Nanobody design against a SnoaL-like domain protein from Thermaceae

The starting design was a 114-residue nanobody, modelled with all three CDR loops against a mostly helical face of a SnoaL-like domain protein from Thermaceae. All structures and binding effects described here were predicted by computation, and none was measured.

Target sequence: MTRARYEAYIRRFNAQDLSVFEEFLWPEVRVLNGTLELLGREAMQAHYARIWRTFRETLEIERWVGDGEGVAVQMRAHFEALRDDPASPFGPVAAGERFEFEGLVLYRVQDGRFTEIRVAYNRFTHTDREGRKRELGIPH

Starting nanobody: QVQLVESGGGLVQAEGSLRLSCLVSGDIGDPYLLGWYRQAPGKQREFVARISNRGIINYADSVRGRFTISKDNSKKTLYLQMGSLQPEDTAVYYCRLLSEEVYWGQGTQVTVSS

Predicted starting complex, target first:
């Protein structure tokens, strides 16, 4: 996995293009994100389709370390609710509320595709419509 | 509720053309991924073509250059223009939508005679 290929993945992810997962995920990919475990590419696609229905999600890569077998990144993710959703994956939300993730992501790579994605949280925060911020705790 | 209804299948001679349509009804949201799959008798269902809500298109190798996928957002319709049809293209063709869930149409039969 080259940096240029990884940045292409991020650009398409940030465009909320579900077809990105067809190109960048191994069919049997395993995703570990806090208490969430997703097994398989279709599970990951469905999960992000649900998130992106309500939220605009934007990933920023602050540091990248990679070779042919893995990628590790220091990542910041921004979520903006585009609509009210009483059943959102982050709990009830109103349009304009925001969430921010800060943490580390480790990818295992085979043949230019992710076989495993592990997410470790440093911080997860919520910002309401009035700009008030709250720490949400670290998923364990 | 989301529904997918395929049409445009039929019997066609080898080297002929057909255009399949898939009418998409209901709230499919954004984002989504639309596609065509096919299943020949005794075989597994296989990917044919897909188009994303951002307009990214992919084809199976077996149809690249002969088939064209497109969509008309105003008519909520997905198309598959099939050209240079061969007997091995004979199958039931299914429309698929991936959003929060996976939806399939009932399929339309395409039969290519030699």
């Amino acid at each position: 996995m080259t940096r240029a290929r990884y940045e292409a993945y991020i650009r398409r992810f940030n465009a909320q293009d579900l077809s990105v997962f067809e190109e960048f995920l191994w069919p049997e990919v395993r995703v570990l994100n806090g208490t969430l475990e997703l097994l398989g590419r279709e599970a990951m696609q469905a999960h992000y389709a649900r998130i992106w229905r309500t939220f605009r999600e934007t990933l920023e890569i602050e540091r990248w370390v990679g070779d042919g077998e893995g990628v590790a990144v220091q990542m910041r993710a921004h979520f903006e609710a585009l609509r009210d959703d009483p059943a959102s994956p982050f709990g009830p939300v109103a349009a304009g509320e925001r969430f921010e993730f800060e943490g580390l992501v480790l990818y295992r790579v085979q043949d230019g595709r992710f076989t495993e994605i592990r997410v470790a949280y440093n911080r997860f925060t919520h910002t309401d419509r009035e700009g008030r911020k709250r720490e949400l705790g670290i998923p364990h | 509720q989301v529904q997918l209804v395929e049409s445009g299948g039929g019997l066609v001679q080898a080297e002929g053309s057909l255009r399949l349509s898939c009418l998409v009804s209901g709230d499919i949201g954004d984002p989504y991924l639309l596609g065509w799959y096919r299943q020949a008798p005794g075989k597994q269902r296989e990917f044919v073509a897909r188009i994303s809500n951002r307009g990214i298109i992919n084809y199976a190798d077996s149809v690249r250059g002969r088939f064209t996928i497109s969509k008309d957002n105003s008519k909520k319709t997905l198309y598959l223009q099939m050209g240079s049809l061969q007997p091995e293209d004979t199958a039931v063709y299914y429309c698929r939508l991936l959003s929060e869930e996976v939806y399939w149409g009932q399929g339309t039969q395409v039969t290519v005679s030699s």

Residues are numbered sequentially along each chain, not by an antibody scheme. In CDR1, the binder's D27 formed a salt bridge with target R53, P31 lay against target L18, A49 and W52, and L33 rested on target S19. In CDR2, the binder's R50 paired with target E22, S52 hydrogen-bonded to target D17, and R54 lay along that aspartate while bonding to the backbone of target A15. In CDR3, the binder's R96 paired with target E42, L98 touched target Q45, and E100 formed salt bridges with target R50 and R53.

All mutations were in the binder. Each variant was built on and compared with the parent sequence, meaning the best design up to that point.

Variant 1. P31T+L98R changed the CDR1 proline beside target L18, A49 and W52 and the CDR3 leucine beside target Q45. The variant was predicted to bind far more strongly than the starting design, and it became the parent sequence. T31 kept the contacts with L18 and W52. R98 formed a salt bridge with target E42, hydrogen-bonded to its backbone and lay across target Q45 and A46, while the binder's D27 lost its salt bridge to target R53. A long, positive side chain plausibly suited a site next to a glutamate, but the gain could not be divided between the two mutations.

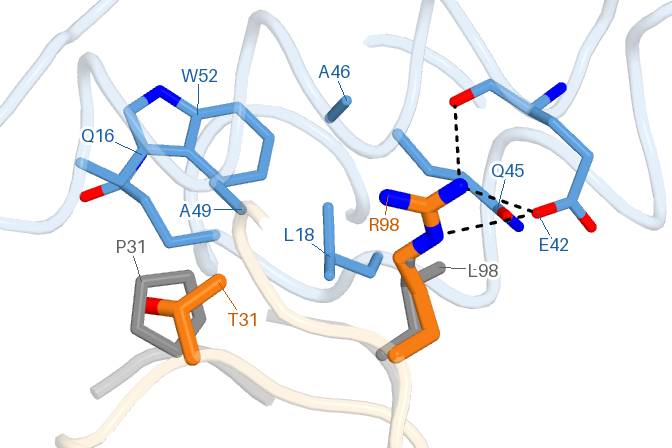
P31T+L98R, with old side chains in gray, new ones in orange and target residues, including L18, E42, Q45 and W52, in blue. Throughout, dashed lines are the polar contacts of just the one model drawn; the text follows the consensus of the predictions, so the two can differ.

Variant 2. R96A shortened the CDR3 arginine that formed a salt bridge with target E42. In silico, this lowered affinity sharply, and the parent sequence was kept. A96 made no lasting contact with the target. The likely cost was the lost charge pair, which the binder's R98 apparently could not make up for, although it reached the same glutamate.

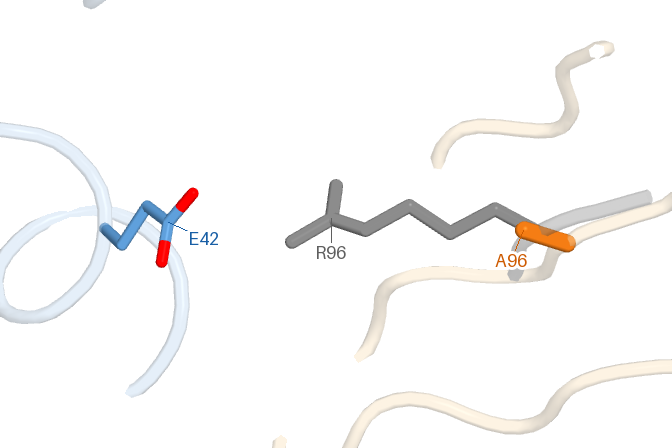
R96A beside target E42.

Variant 3. V102F put an aromatic ring in place of a CDR3 valine that only grazed target E42. The computed result was weaker binding, so the mutation was dropped. F102 found no stable contact with the target. So small a change in contacts did not explain the loss, though the ring may have been awkward to fit near the arginines engaging E42.

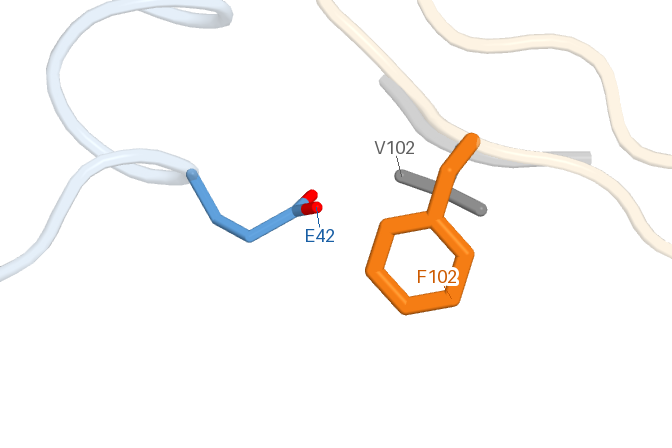
V102F beside target E42.

Variant 4. S52A+I56V altered two CDR2 residues: the serine that hydrogen-bonded to target D17, and an isoleucine in marginal contact with target R12, D17 and S19. Versus the parent sequence, the pair was predicted to bind worse and was not retained. A52 only brushed D17 and S19, V56 stayed as peripheral as the isoleucine, and the binder's R54 no longer lay against D17. Removing the hydroxyl that bonded to the aspartate was a reasonable explanation, although neither mutation was tested alone.

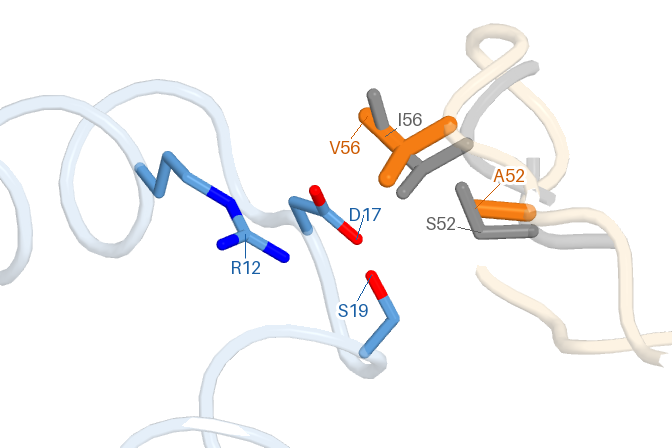
S52A+I56V with target R12, D17 and S19.

Variant 5. R54Y+R98Y exchanged two arginines for tyrosines. R54 in CDR2 had rested against target D17, and R98 in CDR3 had bonded to target E42 and touched Q45 and A46. With these mutations the modelled complex weakened greatly, and the parent sequence stood. The variant could not be placed reliably on the target, so its contacts were unknown. Each mutation removed a positive charge beside an acidic residue and added a bulky ring, and either or both could have been responsible.

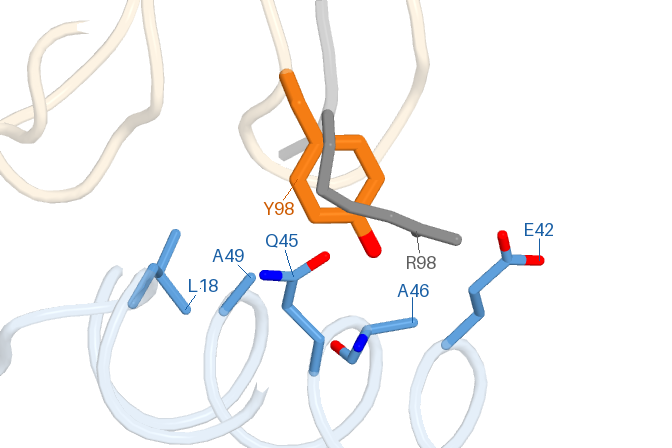
The R98Y mutation, with target residues including E42, Q45 and A46.

Variant 6. R98K kept the positive charge at the position that engaged target E42, Q45 and A46. In the model, it appeared to leave the binder worse at binding, and arginine was retained. K98 still bonded to the E42 backbone and touched E42 and Q45, but the salt bridge and the A46 contact were gone. New contacts from the binder's L33 to target E22 and from N53 to the backbone of target L18 did not compensate. Charge alone seemed insufficient here, with arginine's longer reach and broad guanidinium group probably fitting the glutamate better.

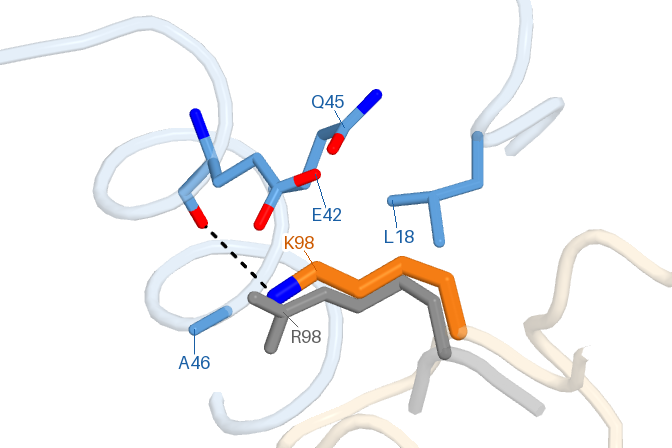
R98K with target L18, E42, Q45 and A46.

Variant 7. R96Q placed a neutral, polar side chain at the position that paired with target E42. The variant was predicted to bind far less strongly than the parent sequence and was set aside. Like alanine before it, Q96 made no persistent target contact. Since an amide able to form hydrogen bonds was no substitute, the position probably needed arginine's charge, its length or both.

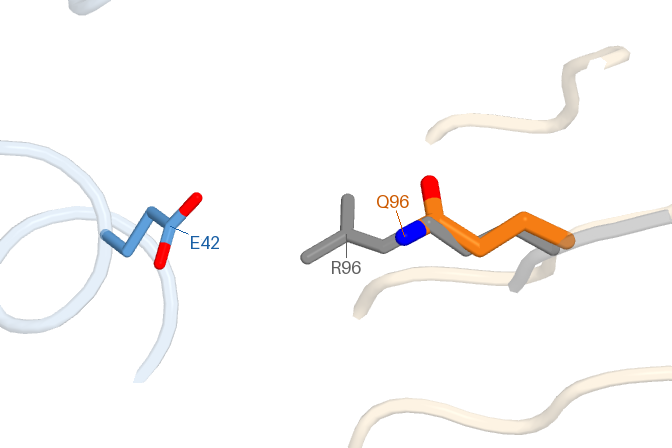
R96Q beside target E42.

Variant 8. T31S+L33D changed two CDR1 residues, the threonine against target L18 and W52 and the leucine against target L18 and S19. In silico, the pair reduced affinity severely, leaving the parent sequence in place. No dependable binding arrangement emerged. Serine removed a methyl group from a hydrophobic contact, and aspartate brought a negative charge next to L18 and near target E22. The aspartate looked the more disruptive on chemical grounds, but the two effects were not separated.

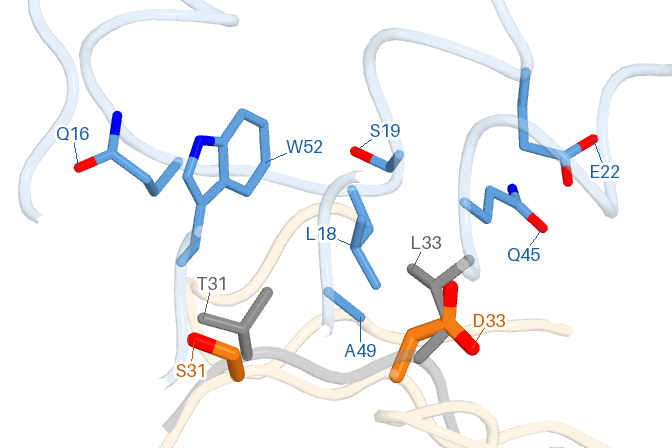
T31S+L33D laid onto the parent's pose, with target residues including L18, S19, E22 and W52.

Variant 9. N53Y replaced a CDR2 asparagine that hydrogen-bonded to the backbone of target Q16. Binding was computed to be weaker, and the asparagine stayed. Y53 did not settle against any target residue. A compact amide could reach the main chain of this target loop, whereas tyrosine presumably held its polar group too far out to do the same.

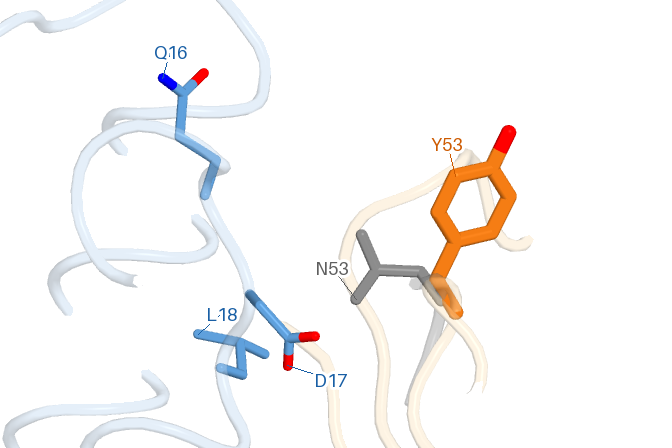
N53Y with target Q16, D17 and L18.

Variant 10. L33I moved the branch point of the CDR1 side chain that rested on target L18 and S19. The variant was predicted to bind about as well as the parent sequence, which was kept. I33 made the same contacts, and the binder's N53 gained a hydrogen bond to the L18 backbone with no evident benefit. The site seemed to accept either shape of a medium-sized aliphatic residue.

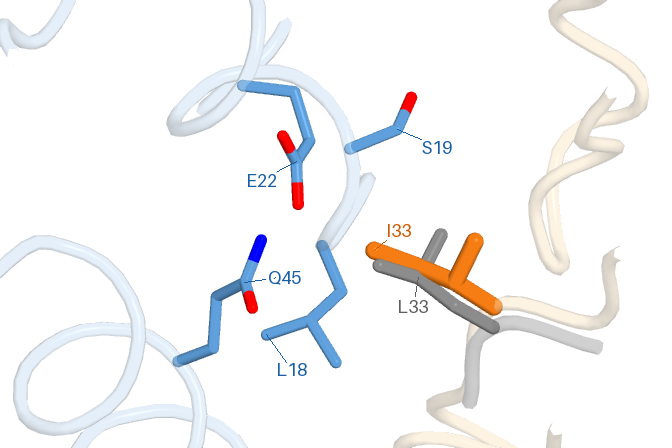
L33I with target L18, S19, E22 and Q45.

Variant 11. Y32L replaced a CDR1 tyrosine that had only a glancing contact with target L18. The modelled complex became much weaker, so the mutation was not carried forward. L32 grazed L18 just as the tyrosine had, and the contacts therefore did not account for the result. One possibility was that the ring supported the shape of CDR1, where its neighbours T31 and L33 both met the target.

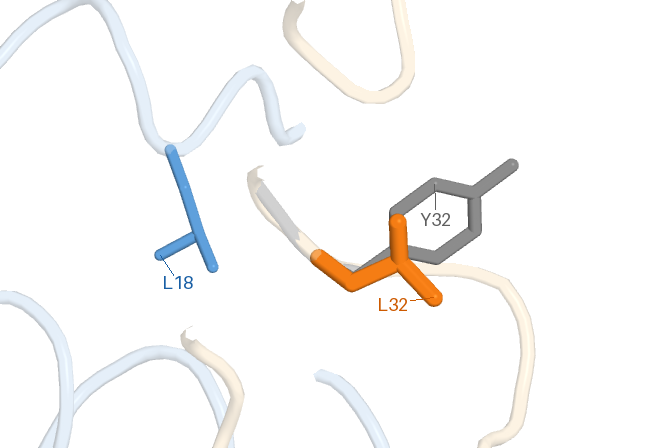
Y32L beside target L18.

Variant 12. D30R reversed the charge of a CDR1 residue that had no regular contact with the target. In the model, it appeared to leave the binder better at binding, and this variant became the parent sequence. R30 hydrogen-bonded to the backbone of target W52 and lay against target R53. The binder's T31 shifted from target L18 to Q16, and N53 gained a bond to the L18 backbone. Arginine probably helped by reaching backbone oxygens near the end of a target helix, which aspartate could neither reach nor donate to. The gain came despite the like charge of nearby target R83.

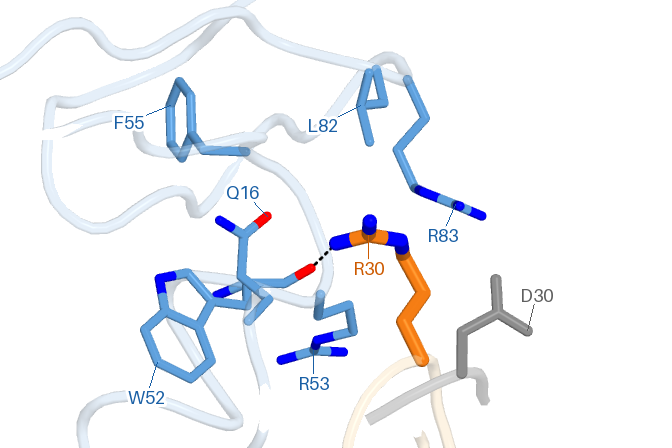
D30R with target Q16, W52, R53, F55, L82 and R83.

Variant 13. S52I+R98D changed the CDR2 serine bonded to target D17 and the CDR3 arginine that paired with target E42 and touched Q45. The variant was predicted to bind far less strongly than the parent sequence and was discarded. Its position on the target was too uncertain to assign contacts. Isoleucine could not donate a side-chain hydrogen bond to D17, and aspartate would be expected to repel E42, so either mutation might have contributed.

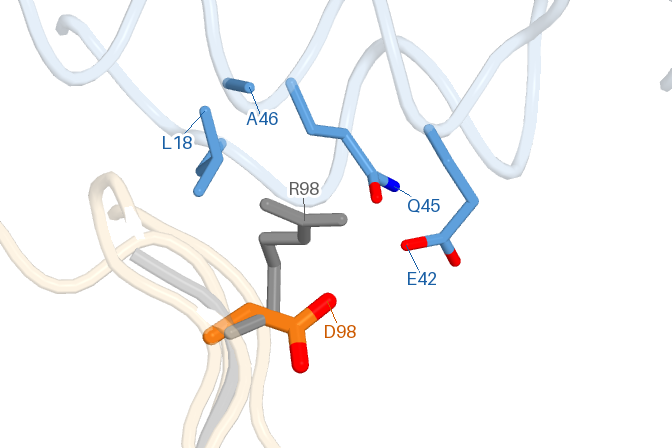
The R98D mutation laid onto the parent's pose, with target L18, E42, Q45 and A46.

Variant 14. Y32F removed the hydroxyl from the CDR1 tyrosine at the edge of target L18. In silico, affinity was essentially unaltered, and the parent sequence was retained. F32 had the same faint contact with L18. Taken with the leucine result, this suggested that the aromatic ring mattered and the hydroxyl was dispensable.

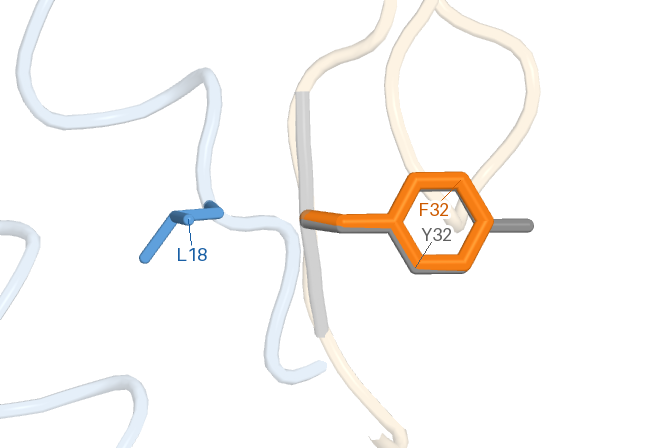
Y32F beside target L18.

Variant 15. I56S put a small polar residue in place of the CDR2 isoleucine that skimmed target R12, D17 and S19. The computed result was tighter binding, and the variant became the parent sequence. S56 hydrogen-bonded to D17, joining the binder's S52 on that aspartate. A hydroxyl likely suited this polar patch better than a hydrocarbon side chain, consistent with the marginal contacts made by both isoleucine and valine.

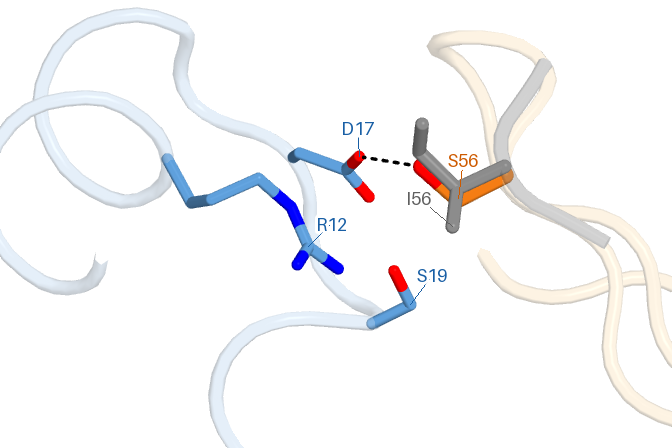
I56S with target R12, D17 and S19.

Variant 16. Y32D introduced a short acidic side chain where the CDR1 tyrosine brushed target L18. Versus the parent sequence, it was predicted to bind much worse and was rejected. The model gave no trustworthy placement for this variant. Aspartate, like leucine, lacked the ring that may have braced the loop, and it also put a charge near a hydrophobic target residue.

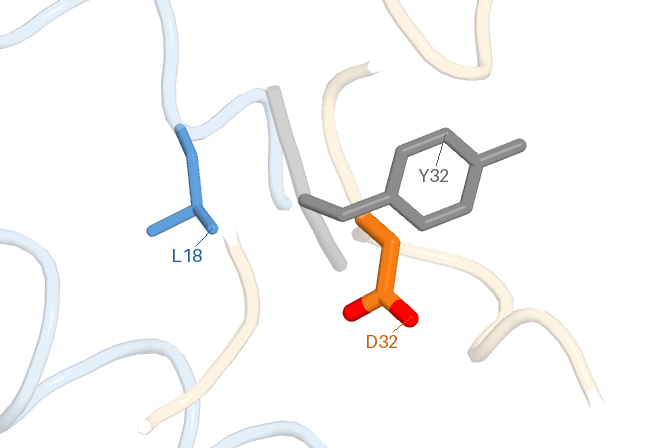
Y32D beside target L18.

Variant 17. Y32L again replaced the tyrosine that grazed target L18, this time in a parent sequence carrying R30 and S56. The modelled complex weakened greatly, and the tyrosine was kept. L32 still made only slight contact with L18. The binder's T31 regained its contact with L18, but R30 lost its bond to the backbone of target W52 and its contacts with target R53 and L82. These changes at neighbouring positions supported the inference that the ring at 32 helped to orient CDR1.

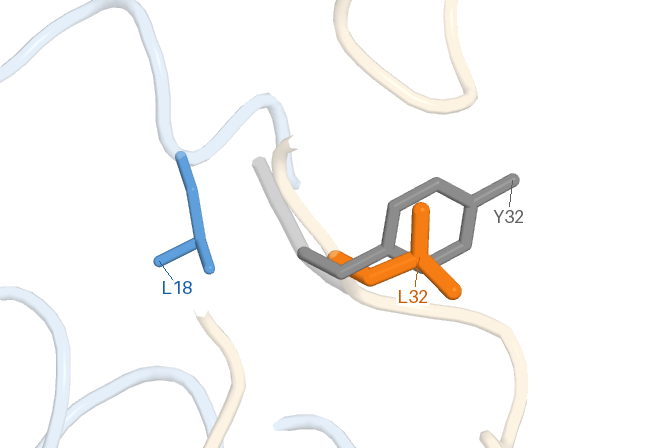
Y32L beside target L18.

The best design overall was variant 15, carrying D30R+P31T+I56S+L98R. It was predicted to bind far better than the starting design, and its interface was modelled with confidence.

Final nanobody: QVQLVESGGGLVQAEGSLRLSCLVSGDIGRTYLLGWYRQAPGKQREFVARISNRGSINYADSVRGRFTISKDNSKKTLYLQMGSLQPEDTAVYYCRLRSEEVYWGQGTQVTVSS

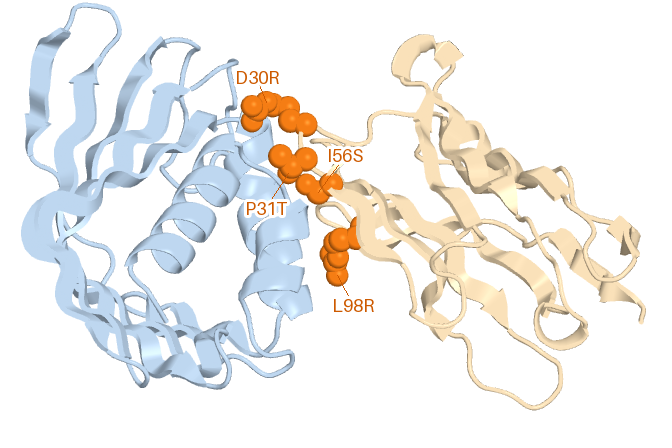
The final complex, with the target in pale blue, the binder in pale orange and the side chains that differ from the start as orange spheres.

The predictions favored a binder that met the target's acidic residues with well-placed donors and positive charges. At target E42, they favored arginine at both binder positions 96 and 98, since alanine or glutamine at 96 cost a great deal and even lysine at 98 fell short. Around target D17, they favored small polar residues in CDR2: S52 and S56 bonded to the carboxylate, and N53 bonded to the backbone of target Q16 and L18. Support was direct for S56 and N53, whereas S52 and the neighbouring R54 were changed only alongside other mutations. The salt bridges from binder R50 to target E22 and from binder E100 to target R53 persisted in the final model but were never tested.

In CDR1, the predictions favored arginine at 30, reaching the backbone of target W52 and F55, and leucine or isoleucine at 33, against target L18 and S19. Threonine at 31 sat against target Q16 and W52, though its own contribution was not isolated. Position 32 called for tyrosine or phenylalanine despite hardly contacting the target.

The changes to avoid, on these predictions, were losing either arginine at E42, removing the ring at 32, and introducing the larger aromatics tried at 53 and 102. Aspartate fared badly at 32 and, in paired mutations, at 33 and 98.